# A minibinder against a DUF3109 family protein

The binder covered a largely helical surface on a DUF3109 family protein from Ilumatobacter, where exposed methionines and alanines formed a nonpolar strip flanked by polar and charged residues. All structures and binding effects described here were computed, not measured.

Target sequence: MSDSGMNDSGANDPFIEIDRGDTVWRFEREFLTSNWTCLFGNGCKGILQEDATELNQGCCSLGAHFGDGPAGQNEAMQVQAYAAMLAPSNFQFFDAAHDPESTPGALSIYGDDGRTHTRVVDGACIFLNRPGFDGGEGCALHIAALESAESPTEWKPSVCWQLPLRIDWEEVDADTETATVRRWSRADWSTHGETMAWCCTERSDGGEAYSGSEQVIDSLRDELTALAGDEVYVELTRRLTN

Starting minibinder, 74 residues: RRAIVLAARLEDIDDLEELKRVLKVIVNHILEKKKIEVTEEAIEKLEEIAKRVGDPEIEEWWKKVSPELRKLIK

Modelled complex:
Amino acid sequence: MSDSGMNDSGANDPFIEIDRGDTVWRFEREFLTSNWTCLFGNGCKGILQEDATELNQGCCSLGAHFGDGPAGQNEAMQVQAYAAMLAPSNFQFFDAAHDPESTPGALSIYGDDGRTHTRVVDGACIFLNRPGFDGGEGCALHIAALESAESPTEWKPSVCWQLPLRIDWEEVDADTETATVRRWSRADWSTHGETMAWCCTERSDGGEAYSGSEQVIDSLRDELTALAGDEVYVELTRRLTN
Amino acid sequence: RRAIVLAARLEDIDDLEELKRVLKVIVNHILEKKKIEVTEEAIEKLEEIAKRVGDPEIEEWWKKVSPELRKLIK
Repeated sequence: MSDSGMNDSGANDPFIEIDRGDTVWRFEREFLTSNWTCLFGNGCKGILQEDATELNQGCCSLGAHFGDGPAGQNEAMQVQAYAAMLAPSNFQFFDAAHDPESTPGALSIYGDDGRTHTRVVDGACIFLNRPGFDGGEGCALHIAALESAESPTEWKPSVCWQLPLRIDWEEVDADTETATVRRWSRADWSTHGETMAWCCTERSDGGEAYSGSEQVIDSLRDELTALAGDEVYVELTRRLTN
Repeated sequence: RRAIVLAARLEDIDDLEELKRVLKVIVNHILEKKKIEVTEEAIEKLEEIAKRVGDPEIEEWWKKVSPELRKLIK
């Protein structure tokens, strides 16, 4: 390796690389220095095949899908545990989730018996509090985390707290891998993304989302730290402020 | 927020594998954050739940965590 992880030779390089031996971290420079911000509650057009602004569902219309295999099953159980810590004051659909006739002997928060995703109620994720709810609109898991002075990355499904960030893992050889952190694109929504009316992270489509007061590296500090760890985040910040 | 309320919510879980996982997450959360009011009654109820799970690993784990929970009683 000609560069031991302190590569900043290309100010126009689309990726910032941070070499940590076993892992080479790559970060999309343009997105991290952009002012992208989530427009939920402020004109977000949603993820459906028609403009869904009037539904005010953000990314929550189809529920949250867990990962495949044992990791996904573990994530589903983790979400169940945090859901059990919600209260009627911050979780609009608390009664629906605790209805013994819907899912006897368990919380009714999954959309299928395989627990592959969260339950959809009235057209959106069961955890999405609708406008007008006294506990606040938005994800109940997110709200509860903040009320507890904790990170939403601890409470929410990973697909939910990582958005708008995507991490791609690629094995380079038996001992080395790359981890690329970049913005979500239509392709990341699978075939659904091809027919979405709007994609907030693609500038040609969702350019109005690039209106925040902070750069993404600052506004998504918690998410970036959860993905890559404190040491990588600190180094990333140093690279971008010089 | 109170541990006795959380313990009561766990009683509704009949699937023992789910109960085991949810119990561990909730108790570890109480211990880590130390923001939730803990009473002797709550600890007793959590102990009954741990016994209902009946898993030797949970029994070993409970022996380690229950003294720590008792330190949080006010």

The binder's second helix lay along target Met77, Ala81 and Met85. At either end, binder Glu18 and Lys33 formed salt bridges with target Arg115 and Glu154, respectively, while the first helix brought binder Arg9 to the target backbone.

## Trial 1: D14N and R21F

Together, D14N and R21F were predicted to improve binding greatly. On the binder's second helix, Arg21 had touched only target Met77, whereas Phe21 also reached Asn74 and Gln78. Binder Asn14 stayed against target Gly105 but lost the loop's backbone hydrogen bond to it. Broader packing by the ring seemed the likelier benefit, though neither edit was isolated and the pose shifted. This variant became the current lead.

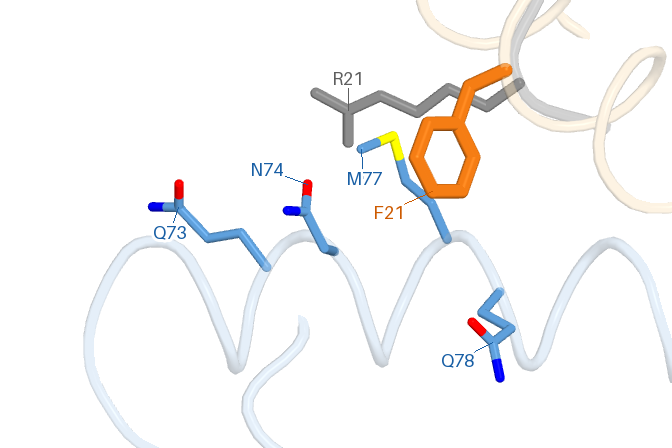
R21F beside target Asn74, Met77 and Gln78, with the old side chain gray, the new one orange and target residues blue. The close-ups each come from a single predicted structure, whose polar contacts are dashed; some don't hold up in repeat predictions, and the text doesn't count them.

## Trial 2: R1Q and K33E

R1Q with K33E was predicted to impair binding severely. Binder Arg1 had hydrogen-bonded to the backbone of target Ser148, and binder Lys33 had lain against target Glu150 and Glu154. The variant could not be placed reliably, but a glutamate facing those acids would probably be repelled.

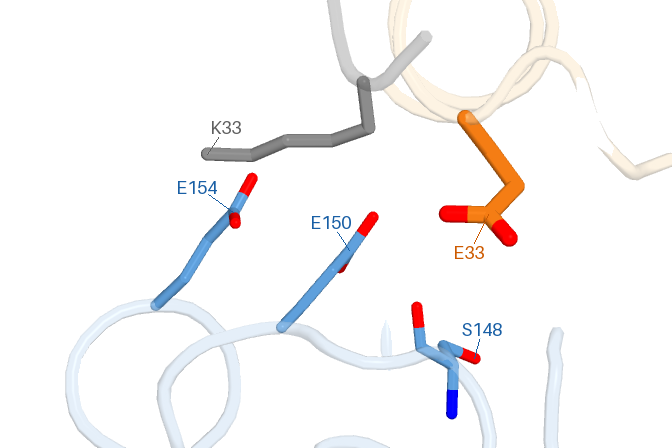
K33E near target Ser148, Glu150 and Glu154.

## Trial 3: I13L and E18A

The pair I13L and E18A was predicted to impair binding sharply. Binder Ala18 still touched target Met77 but could not replace glutamate's hydrogen bond to Gln80 or salt bridge to Arg115, a plausible source of the loss. Binder loop residue 13 also changed partners, from target Gln80 to Ala106.

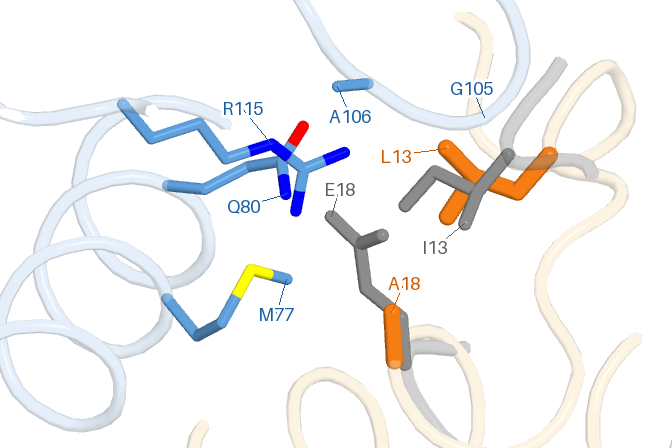
E18A and I13L with target Met77, Gln80, Ala106 and Arg115.

## Trial 4: F21S and V25A

Combining F21S with V25A was predicted to impair binding greatly. Binder Phe21 had covered the target's Met77 patch, and binder Val25 had rested on target Ala81 and Tyr82. No dependable pose emerged, but shrinking side chains on successive helical turns presumably removed much of the central packing.

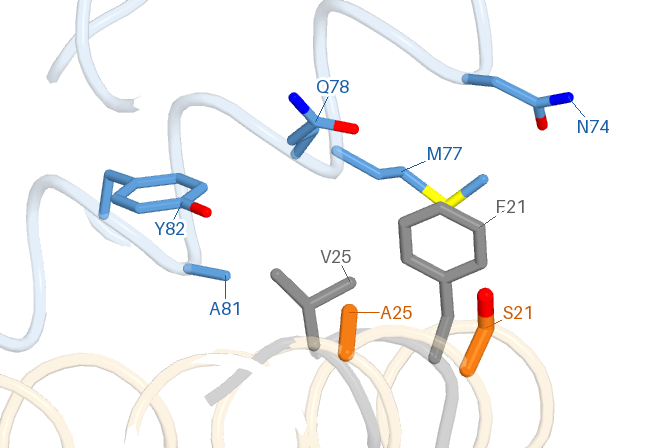
F21S and V25A laid onto the earlier pose, beside target Met77, Gln78, Ala81 and Tyr82.

## Trial 5: E18H and I26Q

E18H and I26Q were predicted to impair binding heavily, leaving the binder's placement uncertain. Histidine removed the negative charge facing target Arg115, while glutamine put a polar amide where binder Ile26 had met target Ala81 and Met85. Either could have been costly.

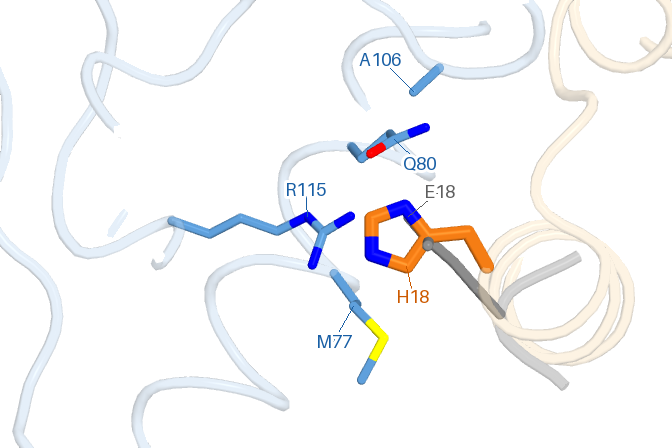
E18H among target Met77, Gln80 and Arg115.

## Trial 6: A8V and E18K

Introducing A8V and E18K was predicted to impair binding strongly. Binder Lys18 kept contact with target Met77 but lost the bonds to Gln80 and Arg115, whose positive charge probably opposed it. On the binder's first helix, Ala8 had fitted against target Ala84 and His98, whereas the bulkier valine only grazed Ala84.

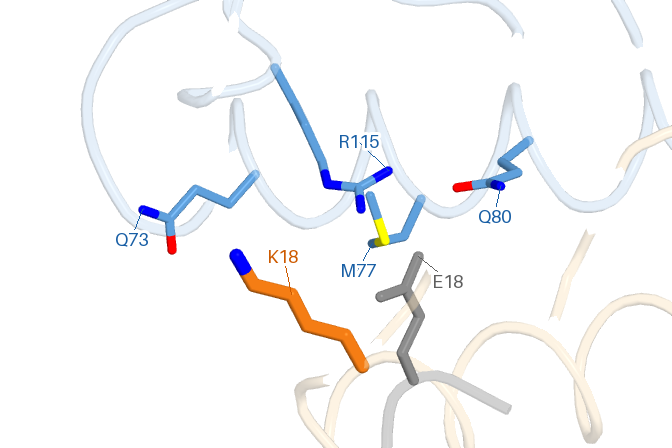
E18K near target Met77, Gln80 and Arg115.

## Trial 7: A7V and V22D

A7V plus V22D was predicted to impair binding severely, and no reliable pose resulted. Binder Ala7 had touched target Phe94, and binder Val22 had sat on target Ala81. Burying aspartate against a methyl group would strip water from a charge without offering it a partner, making that edit the stronger suspect.

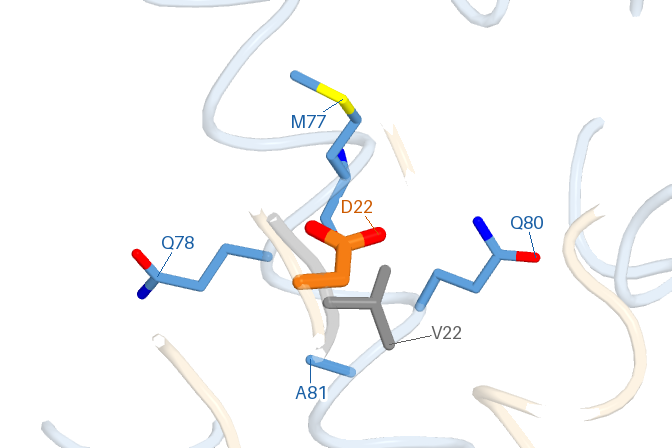
V22D superimposed on the earlier pose, beside target Gln80 and Ala81.

## Trial 8: R1S and V22F

The edits R1S and V22F were predicted to impair binding greatly. Serine shortened the binder residue that had bonded to target Ser148, and phenylalanine may have been too large for valine's place against target Ala81. Without a trustworthy pose, crowding remained a conjecture.

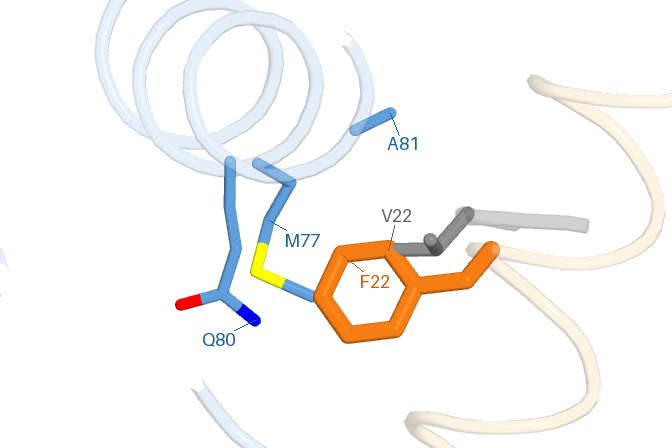
V22F with target Met77, Gln80 and Ala81.

## Trial 9: D12K and N14E

Paired, D12K and N14E were predicted to improve binding. The local contacts did not explain why: binder Lys12 merely brushed target His98, Gly105 and Ala106, and binder Glu14 gave up steady contact with target Gly105. The pose shifted, however, trading some first-helix packing for hydrogen bonds from binder Arg9 to the backbone of target Ala84 and Leu86, plus contact with Phe94. That reseating may have supplied the gain. Both edits entered the current lead.

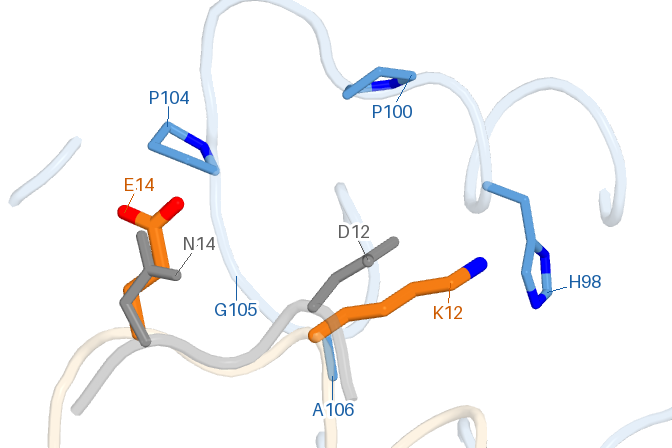
D12K and N14E near target His98, Gly105 and Ala106.

## Trial 10: F21D and K33Y

F21D with K33Y was predicted to impair binding sharply. A short acid replaced the ring on target Met77, and tyrosine removed the charge that paired with target Glu154. Both were plausible liabilities, although the complex was too uncertain to interpret.

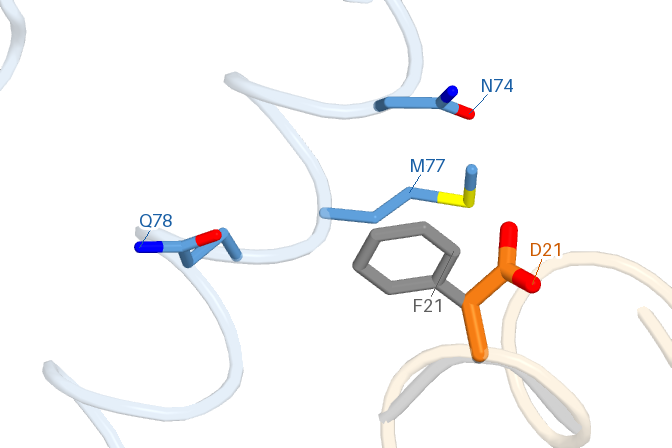
F21D laid onto the earlier pose, with target Asn74, Met77 and Gln78.

## Trial 11: R1M and L6I

R1M and L6I were jointly predicted to improve binding. Binder Met1 lost arginine's hydrogen bond to target Ser148 and only skimmed Met85, Leu86 and Ala87. Binder Ile6 lay against target Met85 as leucine had, and binder Ile26 now joined it there. A better nonpolar fit around that methionine was a possible cause, with neither edit separately accountable. Both were carried into the current lead.

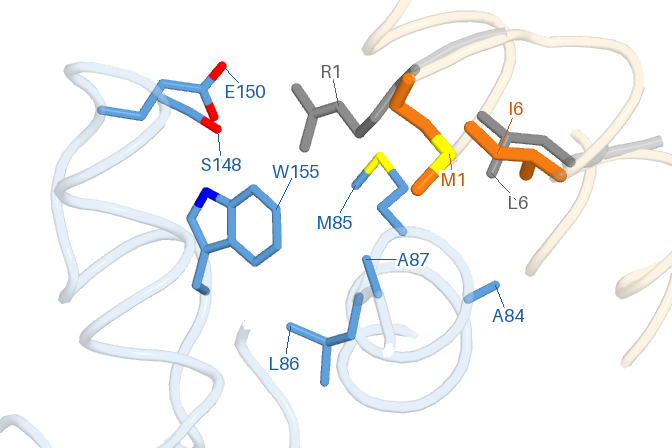
R1M and L6I around target Met85, Leu86, Ala87 and Ser148.

## Trial 12: R9Q and E18M

Making R9Q and E18M was predicted to impair binding. Binder Gln9 hydrogen-bonded to target His98 instead of the Ala84 and Leu86 backbone. Binder Met18 lost glutamate's polar bonds to target Gln80, Tyr110 and Arg115 but still nestled against those residues, which may have cushioned the loss.

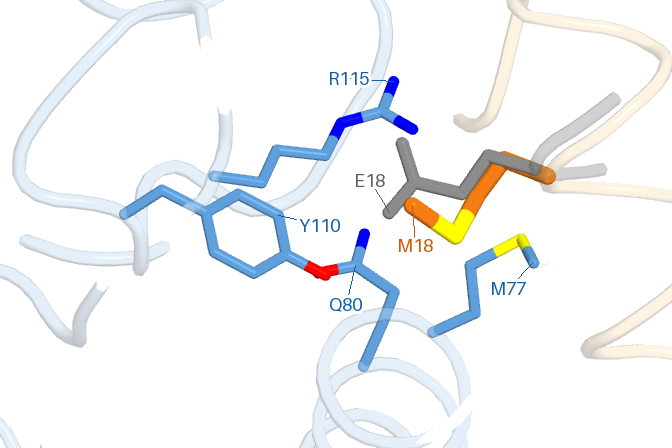
E18M among target Met77, Gln80, Tyr110 and Arg115.

## Trial 13: R9L and K35H

R9L alongside K35H was predicted to impair binding heavily. Binder Leu9 touched target Ala84 and His98, but its side chain could donate no hydrogen bonds. In the binder's loop, His35 still bonded to target Ser148 but lacked lysine's salt bridge to Glu150. Binder Asp15 also lost its bridge to target Arg115, suggesting a wider disturbance.

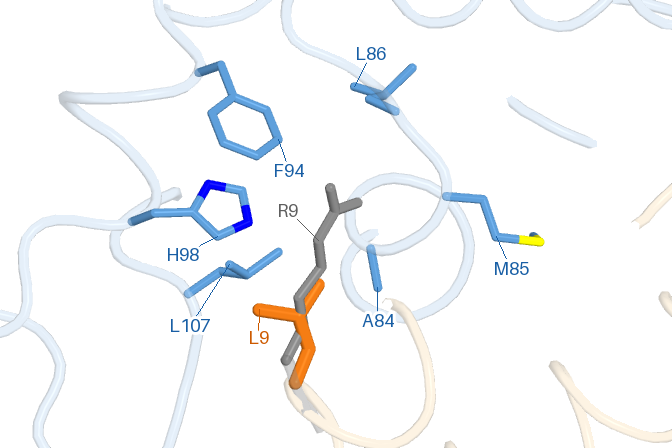
R9L beside target Ala84, Leu86, Phe94 and His98.

## Trial 14: F21M and I26F

Together, F21M and I26F were predicted to impair binding greatly. Binder Met21 retained target Asn74 and Met77 but lost Gln78, while binder Phe26 kept target Met85 but lost Ala81. Both positions remained hydrophobic, so shape apparently mattered too.

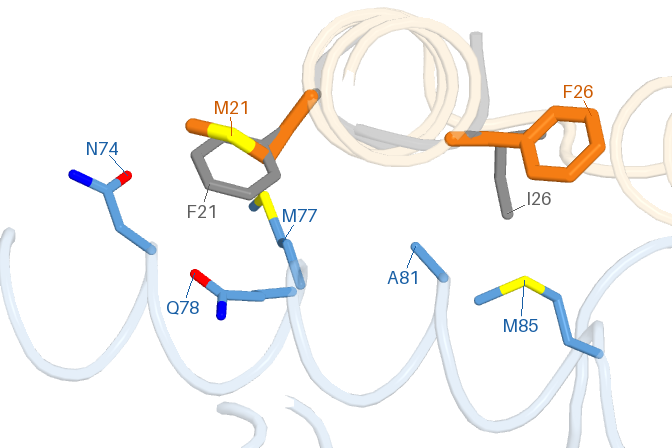
F21M and I26F along target Asn74, Met77, Gln78, Ala81 and Met85.

## Trial 15: R9Y and F21T

The combination of R9Y and F21T was predicted to impair binding severely. Binder Tyr9 bonded to target Gln80 and leaned on Ala84 and Leu107, abandoning arginine's backbone bonds. Binder Thr21 reached only target Met77. The tyrosine's new contacts apparently could not offset these losses.

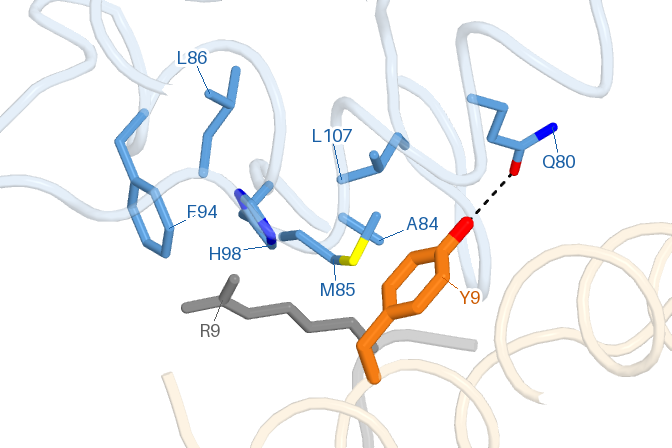
R9Y with target Gln80, Ala84, Leu86 and Leu107.

## Trial 16: R9I and K35E

R9I and K35E were predicted to impair binding strongly. Like leucine, binder Ile9 met target Ala84 and His98 without bonding to the backbone. Binder Glu35 scarcely reached target Ser148 and lost the salt bridge to Glu150, which probably repelled it.

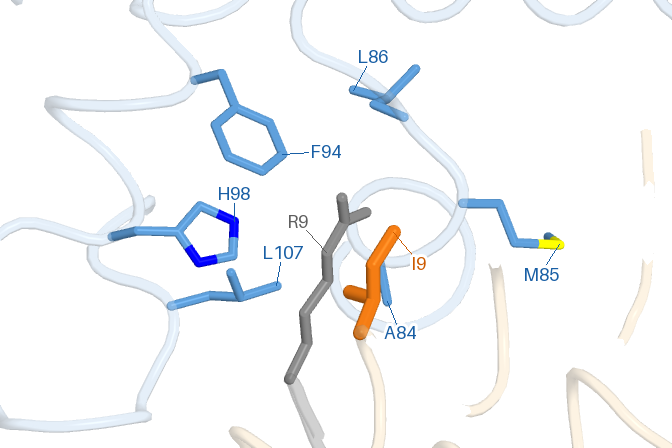
R9I near target Ala84, Leu86, Phe94 and His98.

## The combined edits: R1M, L6I, D12K, D14E and R21F

The best design came from trial 11, and its accumulated edits were predicted to improve binding greatly over the start, with a confidently modelled interface.

Final sequence: MRAIVIAARLEKIEDLEELKFVLKVIVNHILEKKKIEVTEEAIEKLEEIAKRVGDPEIEEWWKKVSPELRKLIK

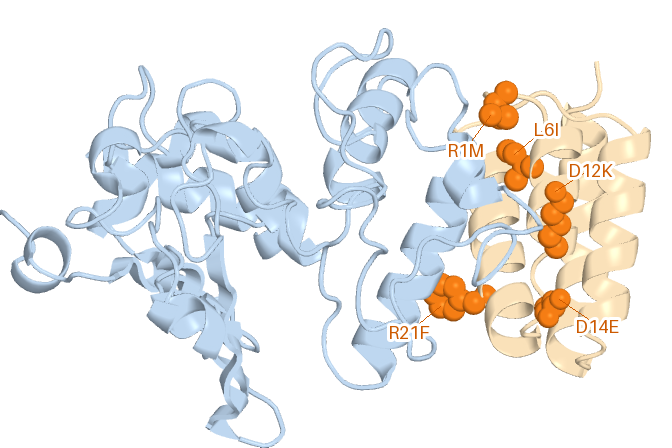
The whole final complex, with the target pale blue, the binder pale orange and side chains that differ from the start as orange spheres.

## What the predictions favored

The predictions favored a closely fitted nonpolar center: binder Phe21 across target Asn74, Met77 and Gln78, and binder Ile6, Val22, Val25 and Ile26 around target Ala81 and Met85. At the edges they favored complementary polar groups: binder Glu18 facing target Gln80, Tyr110 and Arg115, binder Arg9 bonding to the target backbone at Ala84 and Leu86, and binder Lys33 and Lys35 meeting target Glu154 and Glu150.

Because edits came in pairs, each positional preference remained an inference. On the binder, the changes to avoid appeared to be smaller or polar residues in the center, aromatic bulk at 22 or 26, acids at 33 or 35, and loss of either the arginine at 9 or the carboxylate at 18.